# A nanobody against the DjlA N-terminal domain-containing protein of Rhodocyclales

The starting nanobody lay across a helical face and a neighbouring acidic loop of its target, a co-chaperone DjlA N-terminal domain-containing protein from Rhodocyclales. Every structure and every effect on binding described here was predicted by computation, not measured.

Target sequence: MYLNMLKQEEKSAFYSLAHALAVSHEGISEAEHNVLNSTLQEMGISKPAQLLDVKEACTVFVSNASKRIALLELLLIALVDDDFADDEETMVSKIVDYFGFDTSNIDRAASWAESILAGHRSGLRFIQG

Starting nanobody: QVQLVESGGGLVQAGGSLRLSCTASGRTDSIKVMAWFRQAPGKERDRVSAIKWSGGSTWYHDSVKGRFTISRDNAKNTVYLQMNSLKPEDTAVYYCAADVGFNSVFSTNYDYWGQGTQVTVSS

The predicted pose of the binder on its target:
């Protein structure tokens, strides 16, 4: 949604975070796999040959705007199937700590991600009749 | 329908402890996450802590980390908030809430709410 606002180096770092999030739970859902591929298409990049670890990837994001984009987009990935796995929650908490965010940033980002997903599902219910 | 009943509030001196309880009834099999919120006079309601109904993953507001512990007893359909090292700033009405939507401790929108229990911390 907002990934095209990232700088070039941030796009590759974001994919590293998204990939680590997807791999951290007991298998990757089809929905999470499709969202990862869609993020590459939105960012206009190929899958990176080498991935940064979570801590290293977080250091690439300098501005608060870029960090907030990364957080929002990671939450959309994690919540795509309504189930935020425990290991994914742990990883997001580490990323938030590395970004230097407090609780209000997490709550605002999570509220936004939930609203977007709820709106999408409401649209699907309308389509289905 | 889910009904939530809080108990355990009261008056306590700073540095003291209280334990809140929240018992769920009705369609408790639909609950994914339980949380405690608090609202002080003139302030917005803040999320204090959350726990997954199964699996036991937890979340804490920065202002209560290390002092408060959320736990659950699924056999009793009850969630607890152990509040230690209480400060006057912890004075609020504490609400129990249940979410049936997202299975995430980061959820901020909750479907069912208790009536609240007053916690007052005197200096």
């Amino acid at each position: 949604m907002y990934l095209n606002m990232l700088k070039q180096e941030e796009k590759s770092a974001f994919y590293s975070l998204a990939h680590a999030l997807a791999v951290s739970h007991e298998g990757i859902s089809e929905a999470e796999h499709n969202v990862l591929n869609s993020t590459l298409q939105e960012m206009g990049i190929s899958k990176p040959a080498q991935l940064l670890d979570v801590k290293e990837a977080c250091t690439v994001f300098v501005s608060n705007a870029s960090k907030r984009i990364a957080l929002l987009e990671l939450l959309l990935i994690a919540l795509v199937d309504d189930d935020f796995a425990d290991d994914e929650e742990t990883m997001v908490s580490k990323i938030v700590d590395y970004f230097g965010f407090d609780t209000s940033n997490i709550d605002r980002a999570a509220s936004w991600a939930e609203s977007i997903l709820a709106g999408h599902r409401s649209g699907l219910r309308f389509i289905q009749g | 329908q889910v009904q939530l009943v809080e108990s355990g509030g009261g008056l306590v001196q700073a540095g003291g402890s209280l334990r809140l309880s929240c018992t769920a009834s009705g369609r408790t099999d639909s609950i994914k996450v339980m949380a405690w919120f608090r609202q002080a006079p003139g302030k917005e309601r803040d999320r204090v802590s959350a726990i997954k109904w199964s699996g036991g993953s937890t979340w804490y507001h920065d202002s209560v980390k290390g002092r408060f512990t959320i736990s659950r007893d699924n056999a009793k359909n009850t969630v607890y908030l152990q509040m230690n090292s209480l400060k006057p700033e912890d004075t609020a009405v504490y609400y129990c809430a249940a979410d049936v939507g997202f299975n995430s401790v980061f959820s901020t929108n909750y479907d069912y709410w208790g009536q609240g229990t007053q916690v007052t911390v005197s200096s």

Numbering runs sequentially along each chain, without an antibody scheme. CDR3 made most of the contacts. Its F102 rested against target L79, D82, E114, L117 and R121, and its F106 against target F84, E89, V92 and I106. Between them, N103 hydrogen-bonded to the target loop at D82, D83 and F84.

From CDR2, K52 formed salt bridges with target D86 and E89, while W59 leaned on target T103. The framework also reached T103, through H61 and D62, and its R47 paired with target D107. Each round edited the running best, initially this design, and was compared with it.

## The CDR3 loop and nearby CDR2 residues

Round 1 tried N103Y/S104D/T108D, a large predicted loss. The variant could not be placed reliably on the target. Binder S104 had touched target F84, and T108 had touched target D107. Adding carboxylates to such an acidic surface may have caused repulsion, though the replacement of N103 could also have been responsible.

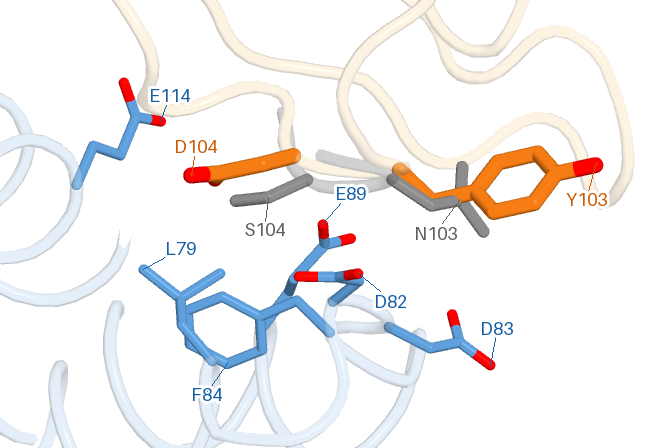
N103Y and S104D, laid onto the earlier pose near target D82, D83, F84 and E89, with old side chains gray, new ones orange and target residues blue. The close-ups each come from a single predicted structure, whose polar contacts are dashed; the discussion ignores those that don't recur across predictions.

In round 2, N103Y/F106V ranked far lower, again without a dependable binding mode. Valine is too short to reproduce the reach of F106 toward target V92 and I106, and tyrosine would be unlikely to copy the asparagine's hydrogen bond to target D83. Either could have mattered.

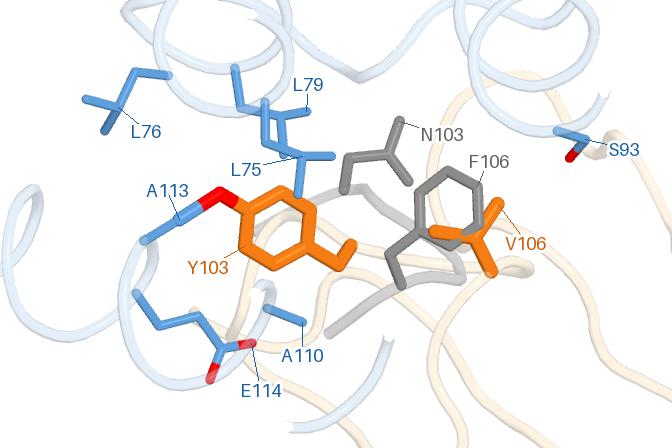
F106V and N103Y with target L75, L79, S93 and E114.

W59T/F106L, in round 3, was predicted to destabilize the complex severely. Two aromatic rings went at once, one from target T103 and one from the patch around target V92. Lost packing is a plausible cause, but the placement was too uncertain to confirm it.

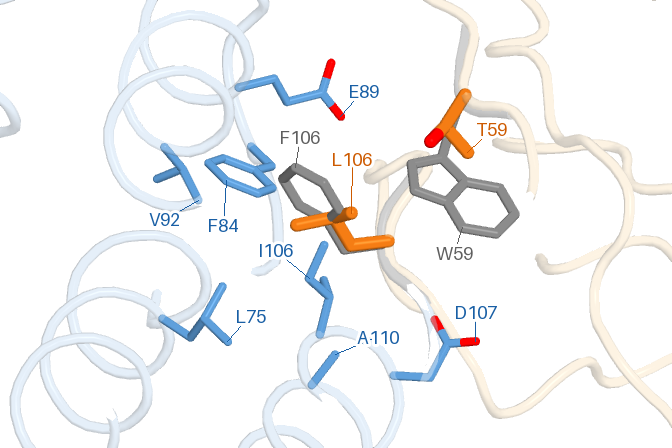
F106L and W59T with target F84, V92, I106 and D107.

Round 4 made the single edit K52R and ranked far lower, with no trustworthy pose. The binder's lysine had reached the backbone of target F84 as well as the carboxylates of D86 and E89. Arginine keeps the charge, so the likely problem was fitting its broad, flat guanidinium group where a compact amine had sat.

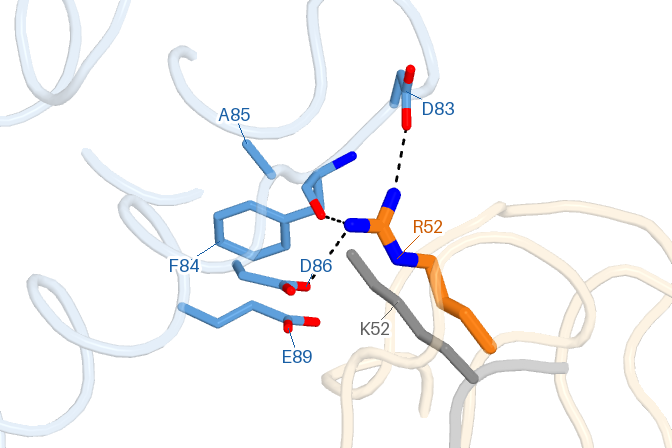
K52R beside target F84, D86 and E89.

Round 5 brought F102R/F106Y, a predicted gain. R102 formed a salt bridge with target E114 and hydrogen bonds to the backbone of L79 and D81, although it came close to the like charge of target R121. Y106 kept the phenylalanine's packing and added hydrogen bonds to the backbone of target E89 and S93.

Both edits thus added polar contacts, and their shares could not be separated. The pair was carried forward.

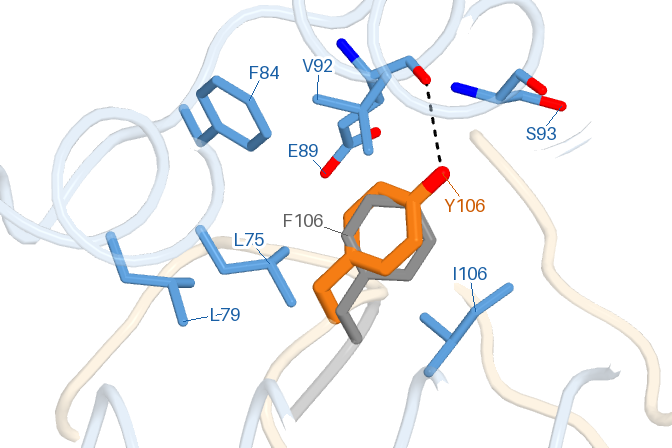
F106Y among target F84, E89, V92, S93 and I106.

With R102G/Y106F, round 6 ranked far lower and gave no settled pose. The edits removed the side chain that paired with target E114 and the hydroxyl that reached target S93. Since F106 had been compatible with the starting interface, I would suspect the glycine more, as it both empties a site and loosens the loop.

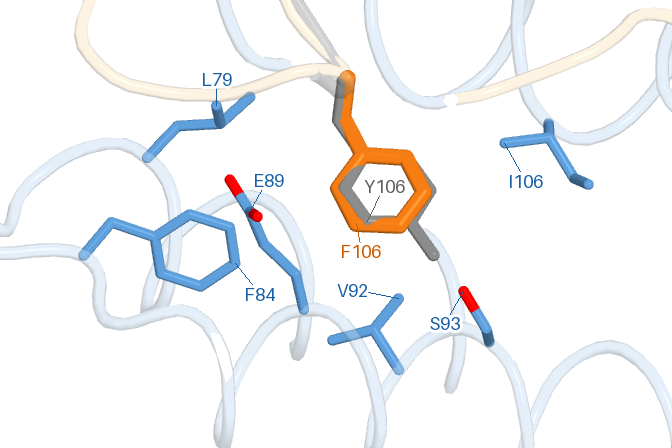
Y106F with target E89, V92, S93 and I106.

A large predicted loss followed N103K/S104F/Y106N in round 7. The edits replaced the asparagine bonded to the target loop, put a bulky ring at a small position beside target F84, and removed the ring against target V92. No credible complex emerged to distinguish these effects.

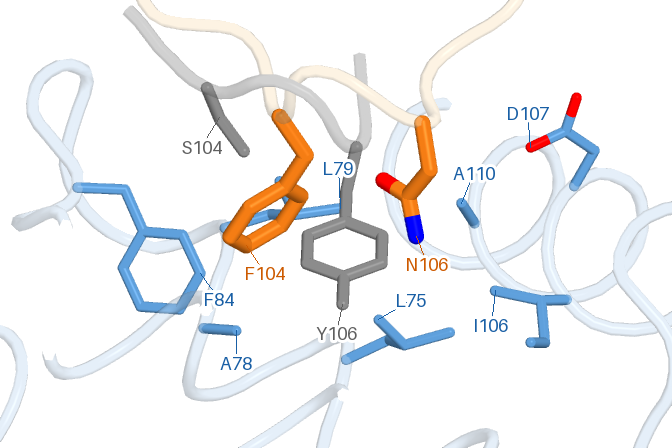
Y106N and S104F, laid onto the earlier pose, with target L75, L79, F84 and I106.

Round 8, R102E/S104Y, was predicted to destabilize the complex strongly and left its geometry uncertain. Glutamate would put a negative charge where R102 had paired with target E114, and tyrosine may have been too large for the serine's place against target F84.

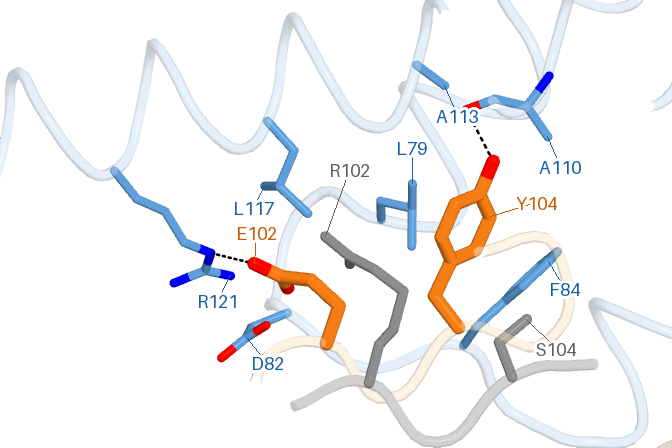
R102E and S104Y with target L79, D82, F84 and R121.

## The helix bearing target D107 and E114

T108V, in round 9, ranked about the same as the running best. Valine gave up the threonine's side-chain hydrogen bond to target E114 but kept the backbone one, and its packing extended from target D107 to A110 and S111. The exchange appeared roughly even, and the edit was not retained.

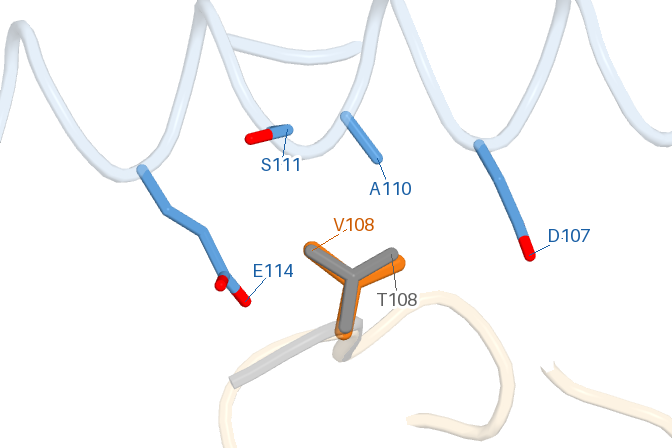
T108V against target D107, A110, S111 and E114.

## The two loops across the target face

Round 10 combined W53T/R102G/Y106F and ranked far lower, with no reliable placement. Binder W53 had made no persistent contact with the target. The other two edits had already produced a large predicted loss together in round 6, so little could be learned about W53T.

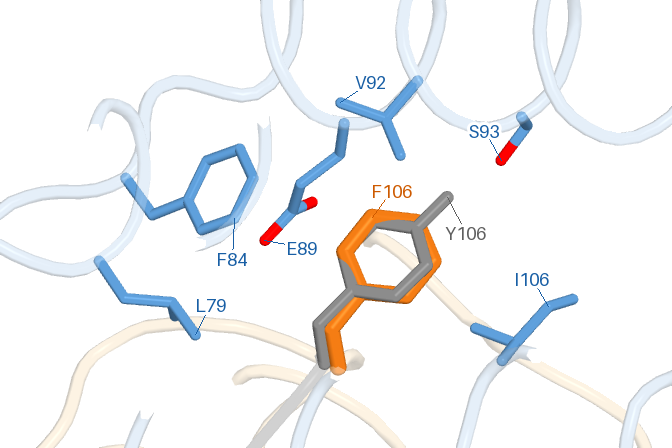
Y106F near target F84, V92, S93 and I106.

In round 11, G56V/W59R was predicted to stabilize the complex. The binder's G56 had lacked any steady contact, whereas V56 lay against target D86 and hydrogen-bonded to it through the backbone, as S57 now did too. R59 exchanged the tryptophan's packing against target T103 and D107 for a salt bridge with D107. Binder Y106 also lost contact with target F84 and picked up L75.

Either CDR2 edit could explain the gain, since each engaged a target carboxylate. Both joined the running best.

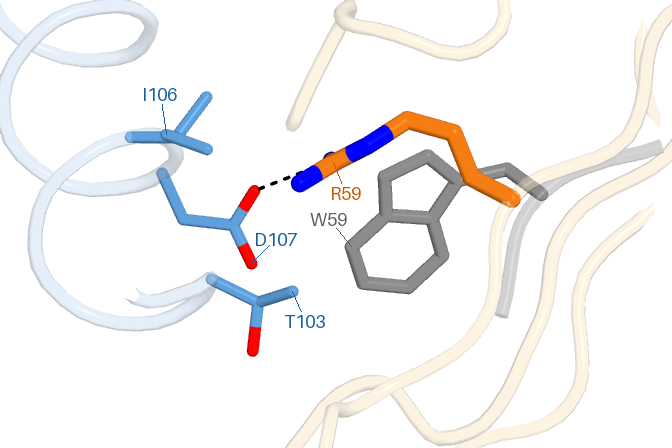
W59R with target T103, I106 and D107.

Round 12 introduced R102Y/S104T/T108V and ranked higher. Y102 spread across target L79, E114, L117 and R121, replacing the like-charge encounter with R121 by a hydrogen bond. T104 kept the serine's hydrogen bond to target E89 and brought its extra methyl group toward L79, while V108 repeated the contacts of round 9. Binder N103 lost its earlier hydrogen bonds to the target loop, though its side chain found the backbone of D82.

T108V had been neutral alone, which points tentatively toward the other two edits. All three were kept.

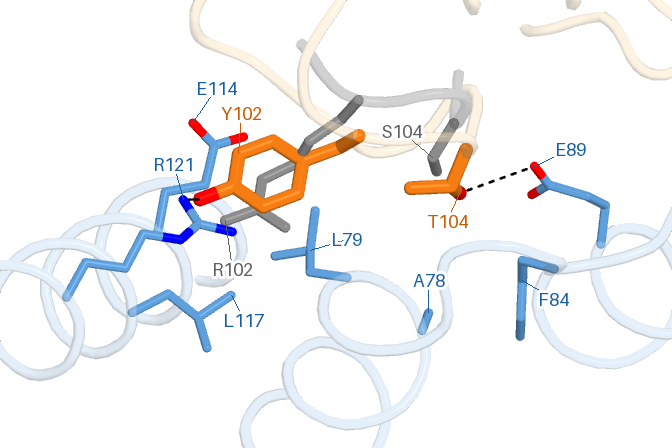
R102Y and S104T with target L79, E89, E114, L117 and R121.

## The CDR2 edge beside target D86

S54D gave a predicted gain in round 13. The binder's serine had only grazed target D86, and the aspartate made no lasting target contact. Elsewhere, binder V105 regained packing against target E89, and K52 lost its salt bridge to D86. These contacts do not explain the result, but the edit was carried forward.

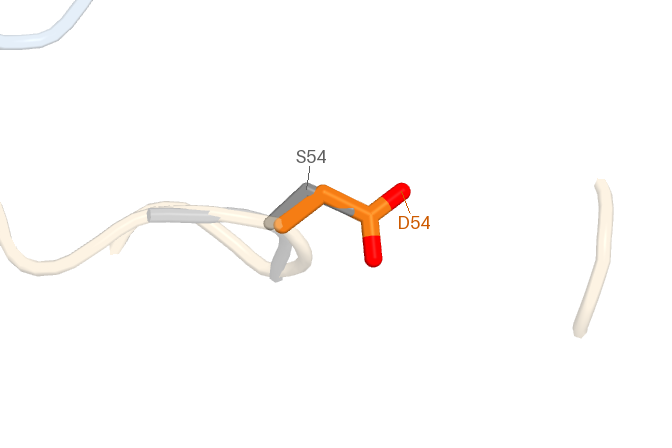
S54D, with no target residue close enough to be drawn.

## The hydrophobic patch and flanking carboxylates

Round 14 tested Y106G/S107P/N109A, which ranked far lower and could not be positioned with confidence. Glycine removed the ring from target L75, V92 and I106, and alanine removed the side-chain hydrogen bond to target E114. Binder S107 had scarcely touched the target, but a proline there could have distorted the loop.

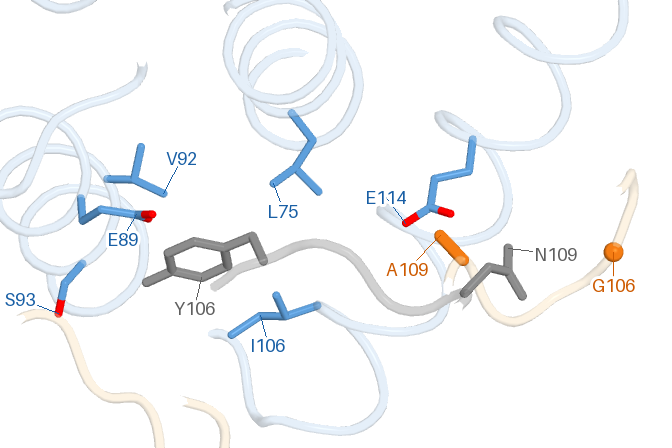
Y106G and N109A, laid onto the earlier pose, with target L75, V92, I106 and E114.

For K52H/R59H, round 15 returned a large predicted loss and no dependable pose. The binder's K52 had paired with target E89, and R59 with target D107. Histidine is shorter and mostly uncharged at neutral pH, so it probably could not maintain either salt bridge.

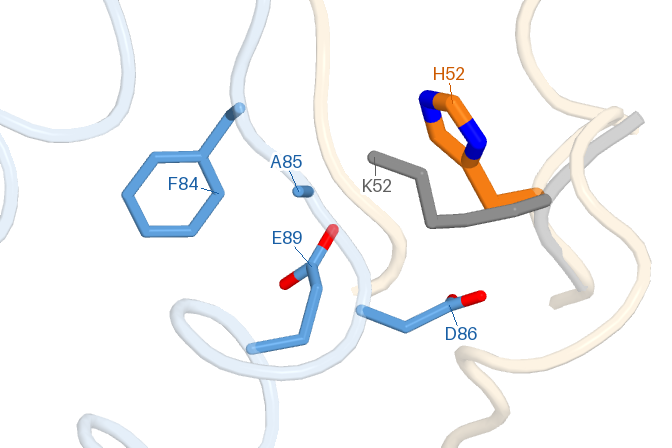
K52H, laid onto the earlier pose, beside target F84, D86 and E89.

Y106T/S107P was predicted to destabilize the complex greatly in round 16, leaving the binding mode unresolved. Threonine has a hydroxyl, but hardly the reach to cover target V92 and I106 and bond to the backbone of S93. As in round 14, the proline prevented blaming position 106 alone.

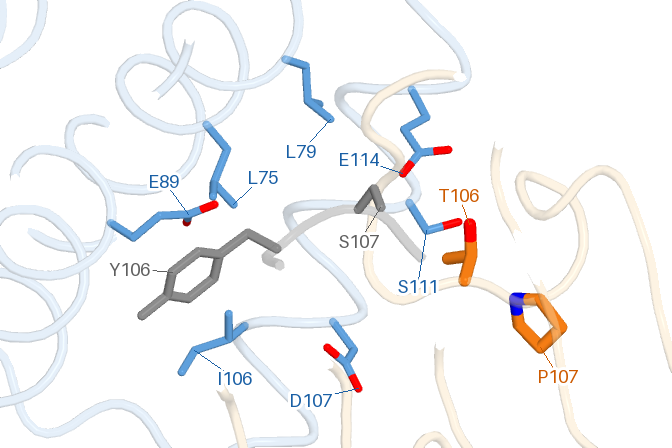
Y106T and S107P, laid onto the earlier pose, with target L75, L79, I106 and E114.

In round 17, T104I/Y106H/V108S ranked far lower, without a convincing placement. Isoleucine could not supply the hydrogen bond from T104 to target E89, histidine offered the hydrophobic patch a smaller and more polar ring, and serine had less surface for target A110 and S111. Any of these might have contributed.

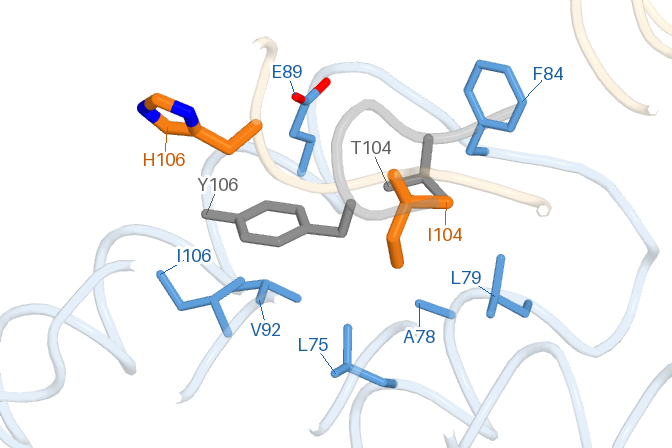
T104I and Y106H with target L75, L79, F84, E89 and V92.

Round 18 made V56T/Y102R, a large predicted loss, although a pose was still obtained. T56 only brushed target D86, and both its backbone hydrogen bond to D86 and that of S57 were gone. Binder K52 regained its salt bridge to D86 but lost its bond to the backbone of target F84. R102 paired with target E114 and again sat near R121.

Arginine at 102 had belonged to earlier running bests, so it was not incompatible with this site. The loss may reflect the shifted CDR2, the return of charge repulsion, or both.

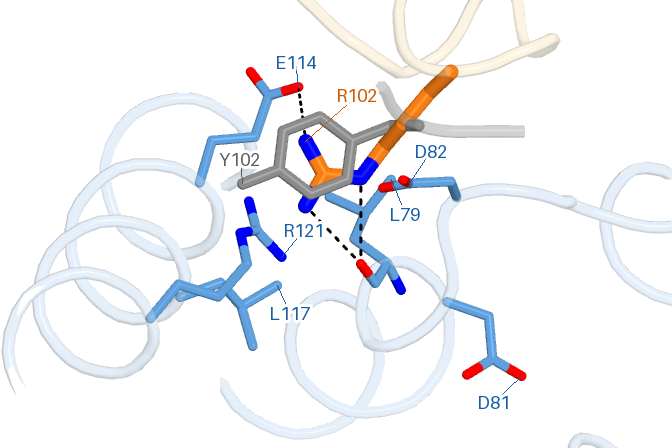
Y102R with target L79, D82, E114 and R121.

## The final interface

The overall best was the design from round 13, carrying S54D/G56V/W59R/F102Y/S104T/F106Y/T108V. It ranked far higher than the start, and its interface was predicted with confidence.

Final nanobody: QVQLVESGGGLVQAGGSLRLSCTASGRTDSIKVMAWFRQAPGKERDRVSAIKWDGVSTRYHDSVKGRFTISRDNAKNTVYLQMNSLKPEDTAVYYCAADVGYNTVYSVNYDYWGQGTQVTVSS

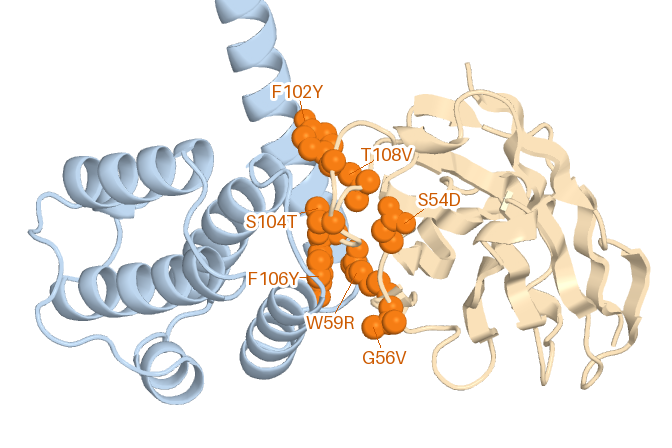
The whole final complex, with the target pale blue, the binder pale orange and the side chains that differ from the start as orange spheres.

## What this target wants from a binder

The predictions favor a large aromatic residue at binder position 106, against target L75, V92 and I106, with tyrosine also reaching the backbone of S93. Every smaller replacement came with a large predicted loss, though always alongside other edits. Position 102 appears to need a substantial side chain across target L79 and E114. Phenylalanine, arginine and tyrosine all fitted, with tyrosine in the best design.

Around these rings, the predictions favor partners for the target's carboxylates: lysine specifically at binder 52 for E89, arginines at 47 and 59 for D107, and asparagine at 109 for E114. The best design also had N103 against the acidic loop, a small hydroxyl-bearing residue at 104, and V56 beside target D86, while threonine and valine served about equally at 108. Aspartate at 54 was favored for reasons the contacts did not reveal.

The clearest edit to avoid is K52R. On the weaker evidence of combined edits, the predictions also disfavor acidic residues at binder 102, 104 or 108, glycine at 102, bulky side chains at 103 or 104, proline at 107, and histidine in place of the CDR2 cations.